Client: Which surface of the target does this minibinder cover? The target is a TonB C-terminal domain-containing protein from Bacteroidota.

Target: MKMKVIIGSLLITLFFKGFSQNPASNINYEQTKKVEQKMPQFPGGNNAFYDYLDENVTLPEGFDKEKFLKEHKNQYVPISVGFTIDVDGSIIDAKVIDGEDELLDQKALEIVKNMPKWDPGYLNGKPIKVQYAIPVRFNII

Starting binder, 81 residues: PEVLEETEYKGLPAYVFQEKEGIYVVFVLEKLEDGTFNIAFAAILDVDGKELFSAEEIREILKEYKKALKEYLKERGLKLN

In silico complex, binder last:
């Protein structure tokens, strides 16, 4: 049983696979449940989100790209930043998950911390926290 | 790990894994001009509001599931970068 993604939302069908695949747990079989979950949204939607990244993802001042390119040959450097969208849409707990360079890491962290408040995620009409990870991709060339 | 669901998010392909009961890992992909895919973002959904993961836990979870997604897509003739 599956639900389609609604405009601006992601719906996930809960499956019983874990229950049916774990007979030792004395399973009570449940019907497939519908869970209506709305993902958080950047204000203005995905286009505004990508515009925000395009406008802000720039090499930090003092970054020595010639030295960096001697050691790395990649045009794009992704810095993975994790963060939580709180129940009120605030960005909390922003941290670099997978970094590459101190200046790029700090810039990526600032870009995420400076995002405007999002519209929060919802589960069955109640606001929820959602943890995200995004790649902040710097163009080194 | 096994893809639980293929769906879409605002027209982008999305792939869902189950970490455990009530915890789902979602990858939303973007297609590049060369026909390959990048991860646009990942999210961890906690339908019961039970857990927040540390940055290190998120890193390890995403590493494991990204590898699985890469193999899933490769079997289908698609390339995740």
């Amino acid at each position: 049983m599956k639900m389609k993604v609604i405009i601006g939302s992601l719906l996930i069908t809960l499956f019983f696979k874990g229950f049916s695949q774990n007979p030792a747990s004395n399973i009570n079989y449940e019907q497939t449940k519908k869970v209506e979950q709305k993902m958080p949204q950047f204000p203005g939607g995905n286009n505004a989100f990508y515009d925000y990244l395009d406008e802000n993802v720039t090499l930090p001042e003092g970054f020595d790209k010639e030295k960096f390119l001697k050691e790395h040959k990649n045009q794009y450097v992704p810095i993975s930043v994790g963060f939580t969208i709180d129940v009120d849409g605030s960005i909390i707990d922003a941290k670099v998950i997978d970094g590459e360079d101190e200046l790029l890491d700090q810039k990526a962290l600032e870009i995420v911390k400076n995002m405007p408040k999002w519209d929060p995620g919802y589960l069955n009409g109640k606001p929820i926290k959602v943890q995200y990870a995004i790649p902040v991709r710097f163009n080194i060339i | 790990p096994e893809v639980l669901e293929e769906t879409e998010y605002k027209g982008l392909p999305a792939y869902v894994f189950q970490e455990k009961e009530g915890i789902y890992v979602v990858f939303v992909l973007e297609k590049l001009e060369d026909g390959t895919f990048n991860i646009a973002f990942a999210a961890i959904l906690d339908v019961d509001g039970k857990e927040l993961f540390s940055a290190e836990e998120i890193r390890e979870i995403l590493k494991e599931y990204k590898k699985a997604l890469k193999e899933y897509l490769k079997e289908r003739g698609l390339k995740l970068n």

Consultant: It covers a strand edge and its flanks. The binder's fourth strand pairs with the backbone of target Q131 and A133, its helix lies against target K95 and I97, and its first strand and following loop reach target L10, M39 and Q41. All structures and binding effects here come from computation rather than measurement.

Client: I'm deciding whether to order L52S. Does it bind better or worse than the start?

Consultant: Worse; predicted binding drops. In a binder loop, L52 rests against target K129 and Q131. Serine only grazes target D93, and the binder shifts, losing its hydrogen bond to target Q41. Serine is probably too small to cover those long side chains. The start remains the reference, meaning the best design so far.

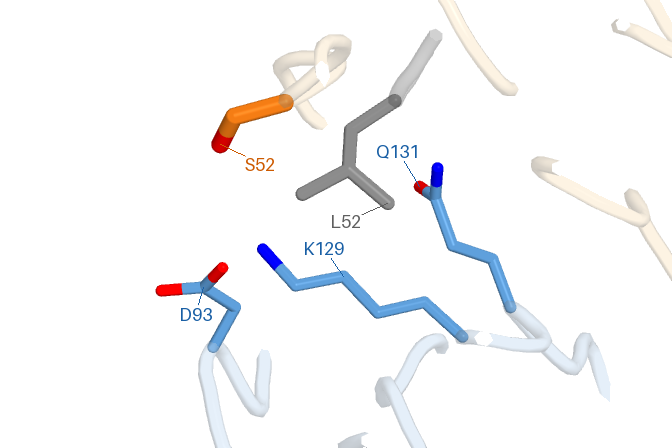
L52S, with the old side chain gray, the new one orange, and target D93, K129 and Q131 blue. Here and below, any dashes link polar atoms that lie close in one sampled model; the text counts only contacts that most of the models share.

Client: Would you expect F53Y to loosen the binder's hold?

Consultant: No, the predicted hold is about the same. This loop residue hydrogen-bonds to target Q131 through its backbone, with or without the added hydroxyl. Binder I58 loses contact with target I97. The reference stays.

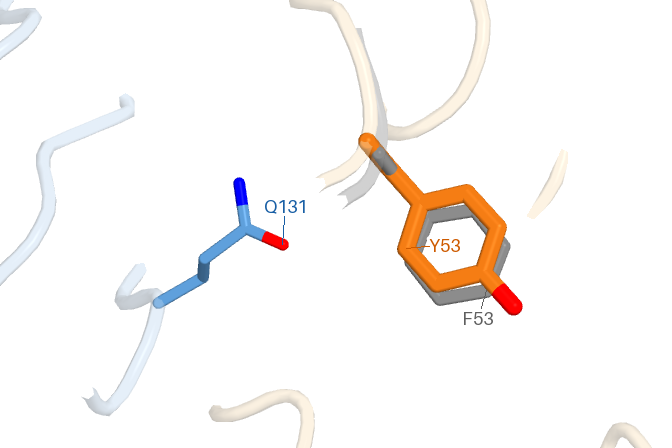
F53Y beside target Q131.

Client: Where does K10F+F41A stand relative to the reference?

Consultant: Behind it, as modelled. Loop residue K10 trades its hydrogen bond to target Q41 for packing against target M39, Q41 and N46. On the fourth strand, the smaller A41 still touches target Y132. The binder shifts, and neither mutation can be blamed alone.

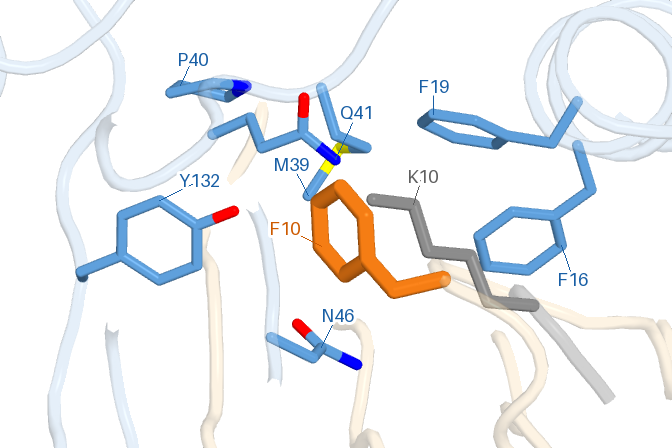
K10F with target M39, Q41, N46 and Y132.

Client: Is binding gained or reduced with L52F+L62I?

Consultant: Neither; computed binding is essentially unchanged. F52 keeps the contacts with target K129 and Q131 and adds T84 and D93. In the helix, I62 settles against target A133, which leucine only brushed. The extra contact brings no evident benefit, so neither mutation is kept.

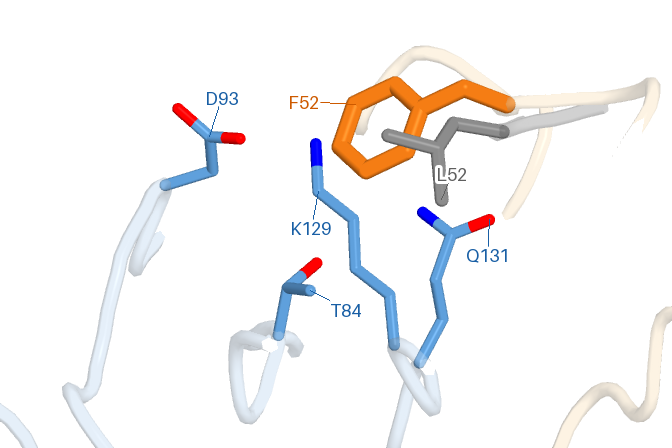
L52F among target T84, D93, K129 and Q131.

Client: If I order L45I+R59H, should it bind better or worse?

Consultant: Better; predicted binding improves. On the fourth strand, position 45 keeps target M39 and exchanges polar Q37 for hydrophobic F15 and F16. In the helix, H59 retains arginine's contact with target I97, adds a hydrogen bond to its backbone and touches target D98. Either change could help, and the binder also repositions. This design becomes the reference.

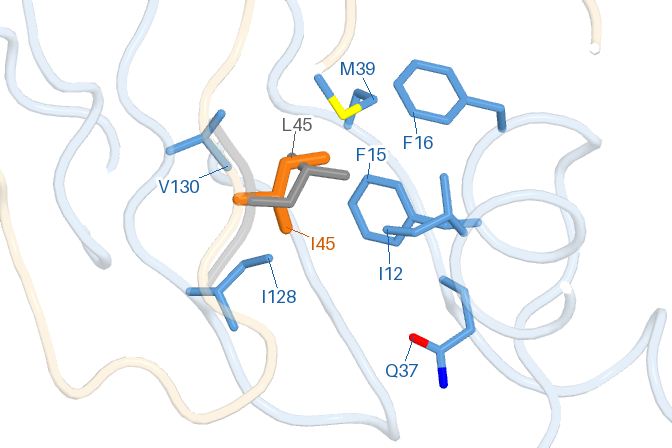
L45I near target F15, F16, Q37 and M39.

Client: Would A42V loosen the hold?

Consultant: No, it is predicted to tighten it. Both residues pair backbone to backbone with target A133. Valine favors strand geometry, so it may steady the fourth strand. Binder I58 also regains target I97, while binder I45 loses target F16. A42V is carried forward.

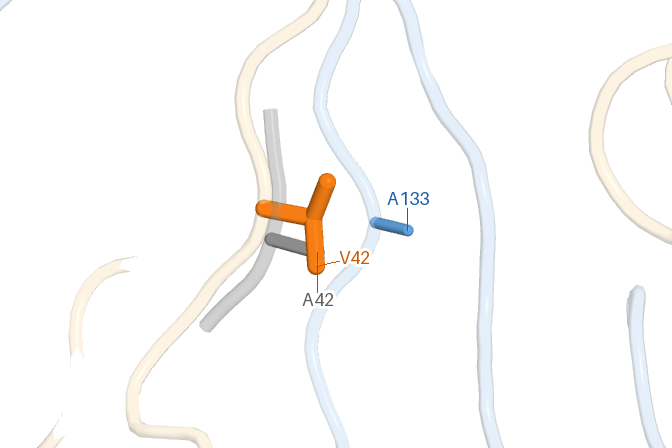
A42V opposite target A133.

Client: Where does V47Y stand against this reference?

Consultant: Level with it in the predictions. Loop residue V47 hardly reaches target L123. Tyrosine lies against target L14, V35, Q37 and L123 and hydrogen-bonds to Q37. The binder moves as well, perhaps offsetting those gains. Valine stays.

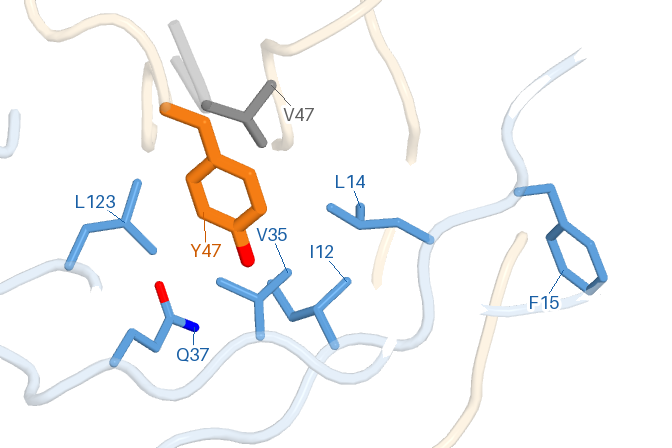
V47Y with target L14, V35, Q37 and L123.

Client: Is binding gained or reduced with I45V?

Consultant: Reduced, by prediction. One carbon shorter, valine keeps target M39 but loses F15, suggesting that reach matters at this strand position. The binder also shifts, and its E56 loses a salt bridge to target K95.

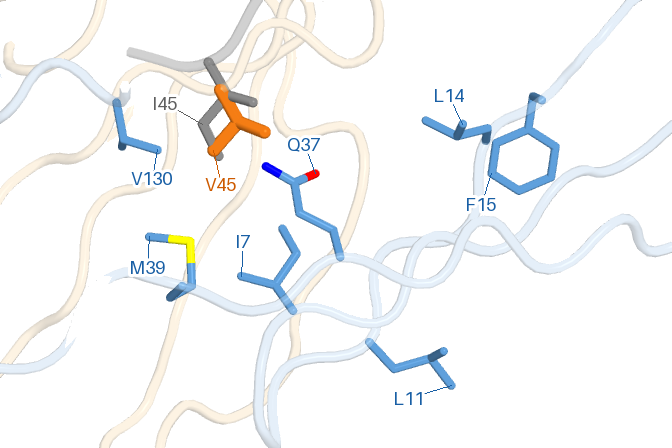
I45V near target F15 and M39.

Client: I'm considering I58V. Does it bind better or worse?

Consultant: Worse; modelled binding drops. From the helix, I58 leans on target I97, whereas valine only skims target I97 and Q131 as the pose changes. The shorter side chain probably leaves this hydrophobic contact underfilled.

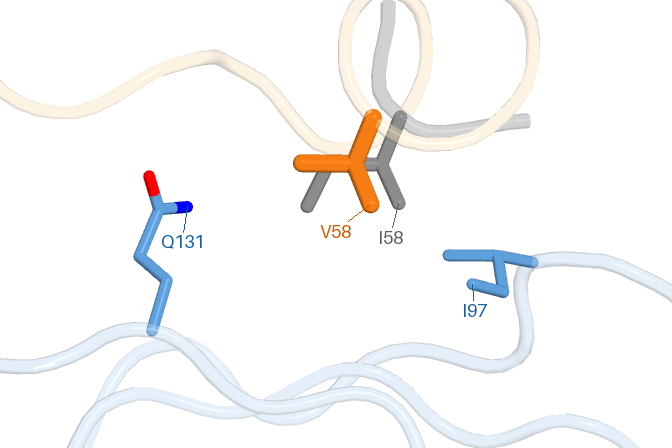
I58V beside target I97 and Q131.

Client: Would you expect F53Y to loosen the current reference's hold?

Consultant: No, here the computed hold tightens. The loop's backbone hydrogen bond to target Q131 is unchanged, so the contacts don't explain the gain. The same mutation is neutral in the starting binder, which suggests its effect depends on the surrounding sequence. F53Y joins the reference.

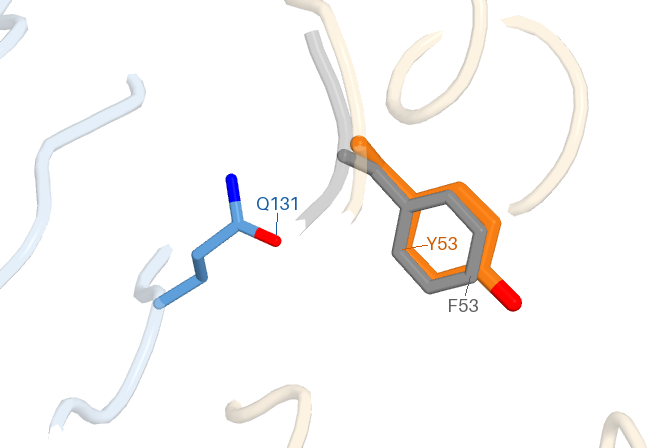
F53Y next to target Q131.

Client: Where does V26I stand?

Consultant: Level with the reference, as computed. On the third strand, V26 has no lasting target contact. Isoleucine reaches target F16, and binder I45 picks up target V130, but this added hydrophobic contact seems to matter little. It isn't kept.

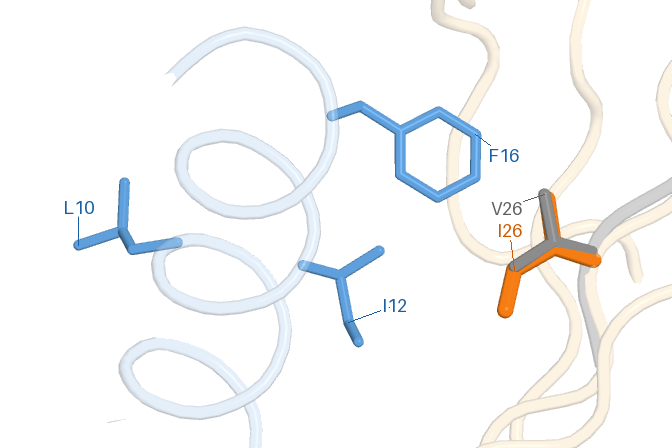
V26I with target L10, I12 and F16.

Client: Is binding gained or reduced with K10E+V26I?

Consultant: Neither; the prediction is about the same. E10 keeps the hydrogen bond to target Q41 and adds others to target S9 and N46, while I26 meets target I12 in a shifted pose. Since V26I alone is neutral, position 10 appears to tolerate charge reversal, plausibly because glutamine's amide can both donate and accept hydrogen bonds. The reference stands.

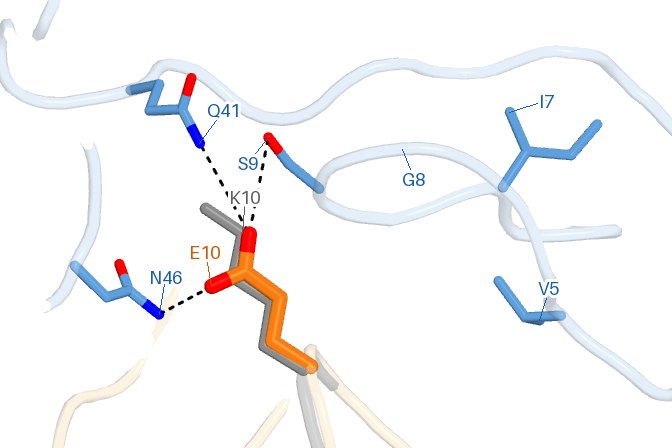
K10E with target S9, Q41 and N46.

Client: Before I order I39E, does it bind better or worse?

Consultant: Worse; expected binding falls. On the fourth strand, I39 lightly touches target P135. Glutamate instead makes a backbone hydrogen bond to target R137, and the binder moves. Those contacts don't explain the loss, though glutamate generally suits strands less well than isoleucine.

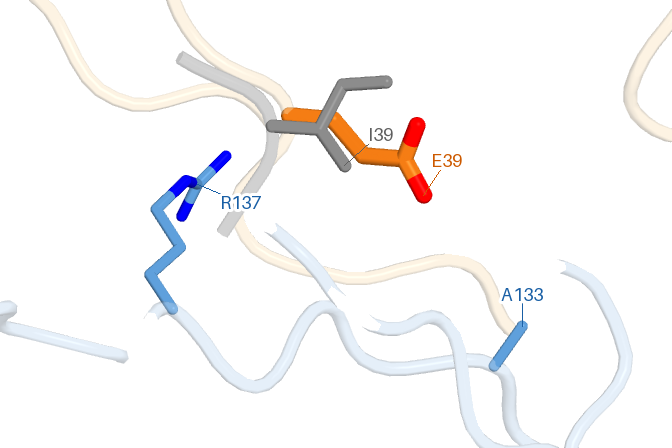
I39E near target A133 and R137.

Client: Would V42E+I58Y loosen the hold?

Consultant: Yes, the predicted hold loosens greatly. In the reference, V42 pairs with target A133, and I58 now just grazes target I97 and Q131. The mutated binder can't be placed reliably, so its contacts are unknown. A charge at the paired strand or a bulky ring on the helix could be responsible.

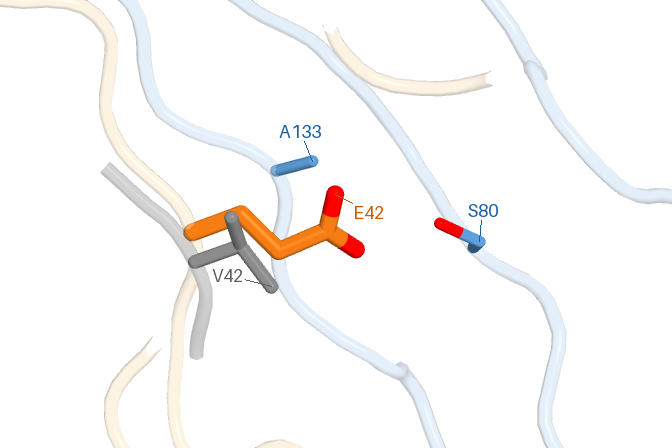
V42E with target S80 and A133.

Client: Where does A43L stand relative to the reference?

Consultant: Far behind in predicted binding. Both side chains touch target Y132, so the contacts alone give no reason. Position 43 lies between the binder residues that pair with the target's backbone, and leucine may be too bulky to let the strands sit comfortably together.

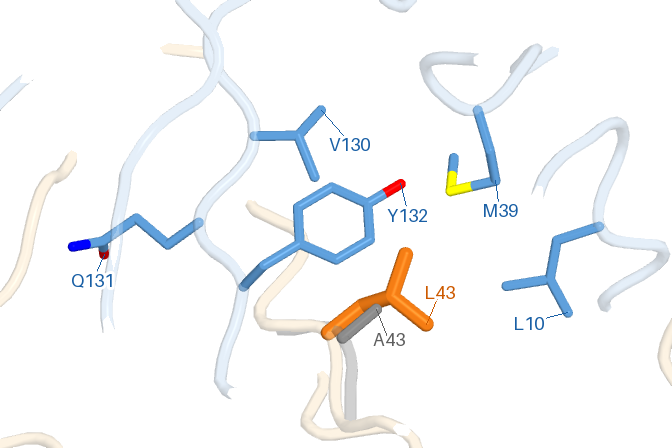
A43L with target M39, V130, Q131 and Y132.

Client: Is binding gained or reduced with V47F+A55V?

Consultant: Reduced, as modelled. Loop position 47 extends from target L123 to V5, I7, L14 and Q37, and helix position 55 adds target I97 to K95. However, the binder shifts and its H59 loses the hydrogen bond to target I97. Added bulk may displace the helix, though neither mutation is tested alone.

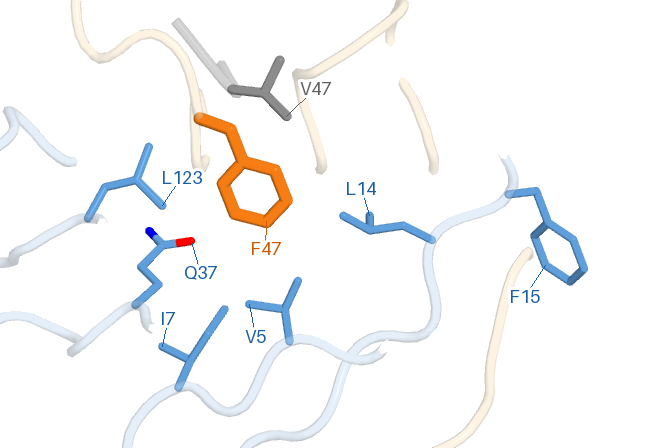
V47F among target V5, I7, L14, Q37 and L123.

Client: I'm weighing Y53T. Better or worse?

Consultant: Far worse; predicted binding drops sharply. The backbone hydrogen bond to target Q131 survives, but binder E56 loses its salt bridge to target K95, while binder E21 gains contact with target K4. An aromatic ring at 53 may support the loop leading into the helix in a way threonine cannot.

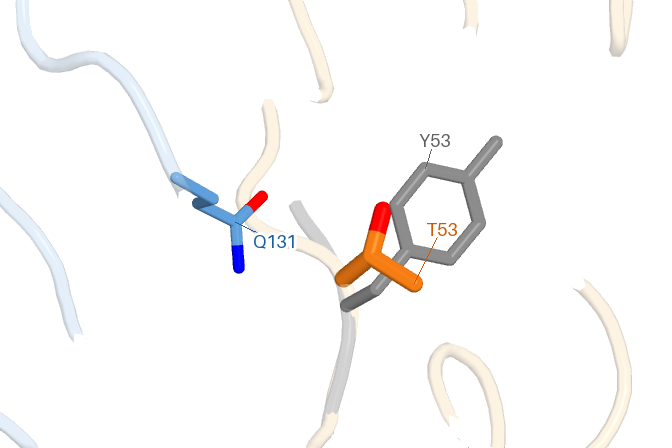
Y53T beside target Q131.

Client: Would you expect K10M to loosen the hold?

Consultant: Yes, it is expected to loosen. Methionine gives up the hydrogen bond to target Q41 and rests against target N46 as the binder shifts. With glutamate tolerated here, this suggests that the loop needs a hydrogen-bonding side chain more than a particular charge.

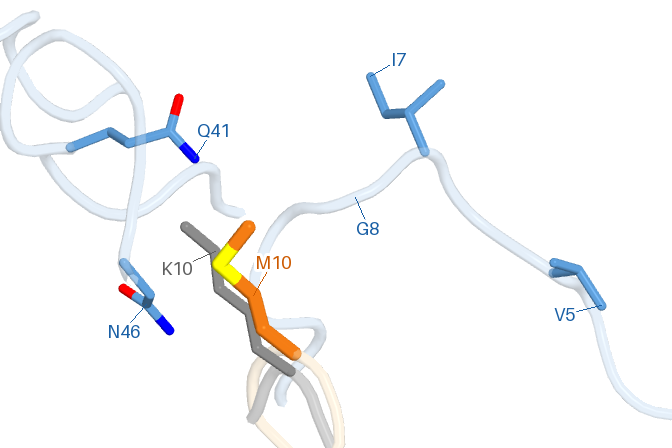
K10M near target Q41 and N46.

Client: Which design is best overall?

Consultant: A42V+L45I+F53Y+R59H, with far better predicted binding than the start and a confidently modelled interface.

Final binder: PEVLEETEYKGLPAYVFQEKEGIYVVFVLEKLEDGTFNIAFVAIIDVDGKELYSAEEIHEILKEYKKALKEYLKERGLKLN

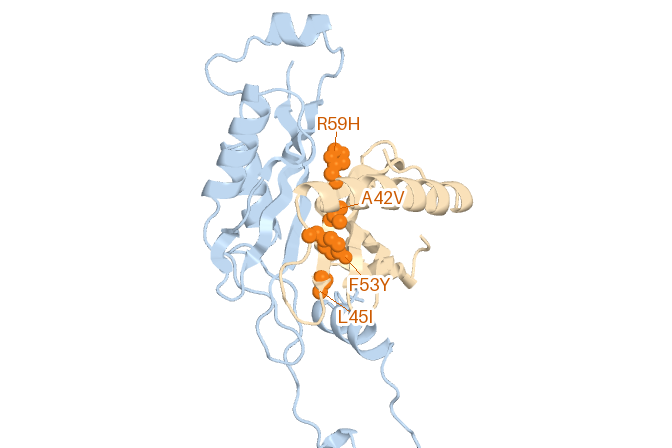
The final complex, with the target pale blue, the binder pale orange and side chains that differ from the start as orange spheres.

Client: What does this target want from a binder?

Consultant: The predictions favor a closely paired strand, with binder V42 and I44 bonded to the backbone of target A133 and Q131, and binder F41 and a small A43 against target Y132. In the helix, they favor A55 and acidic E56 at target K95, and H59 at target I97 and D98, although H59 is never separated from L45I. In the loops, they favor a polar residue at 10 for target Q41, a sizeable hydrophobic one at 52 and an aromatic at 53, preferably tyrosine. Isoleucine outperforms valine at 45 and 58, even though neither keeps a firm target contact in the final model.

They argue against bulk at 43, small polar residues at 52 or 53, a nonpolar residue at 10, glutamate at 39, and V42E+I58Y. Extra contact from larger side chains at 26 or 47 brings no predicted gain.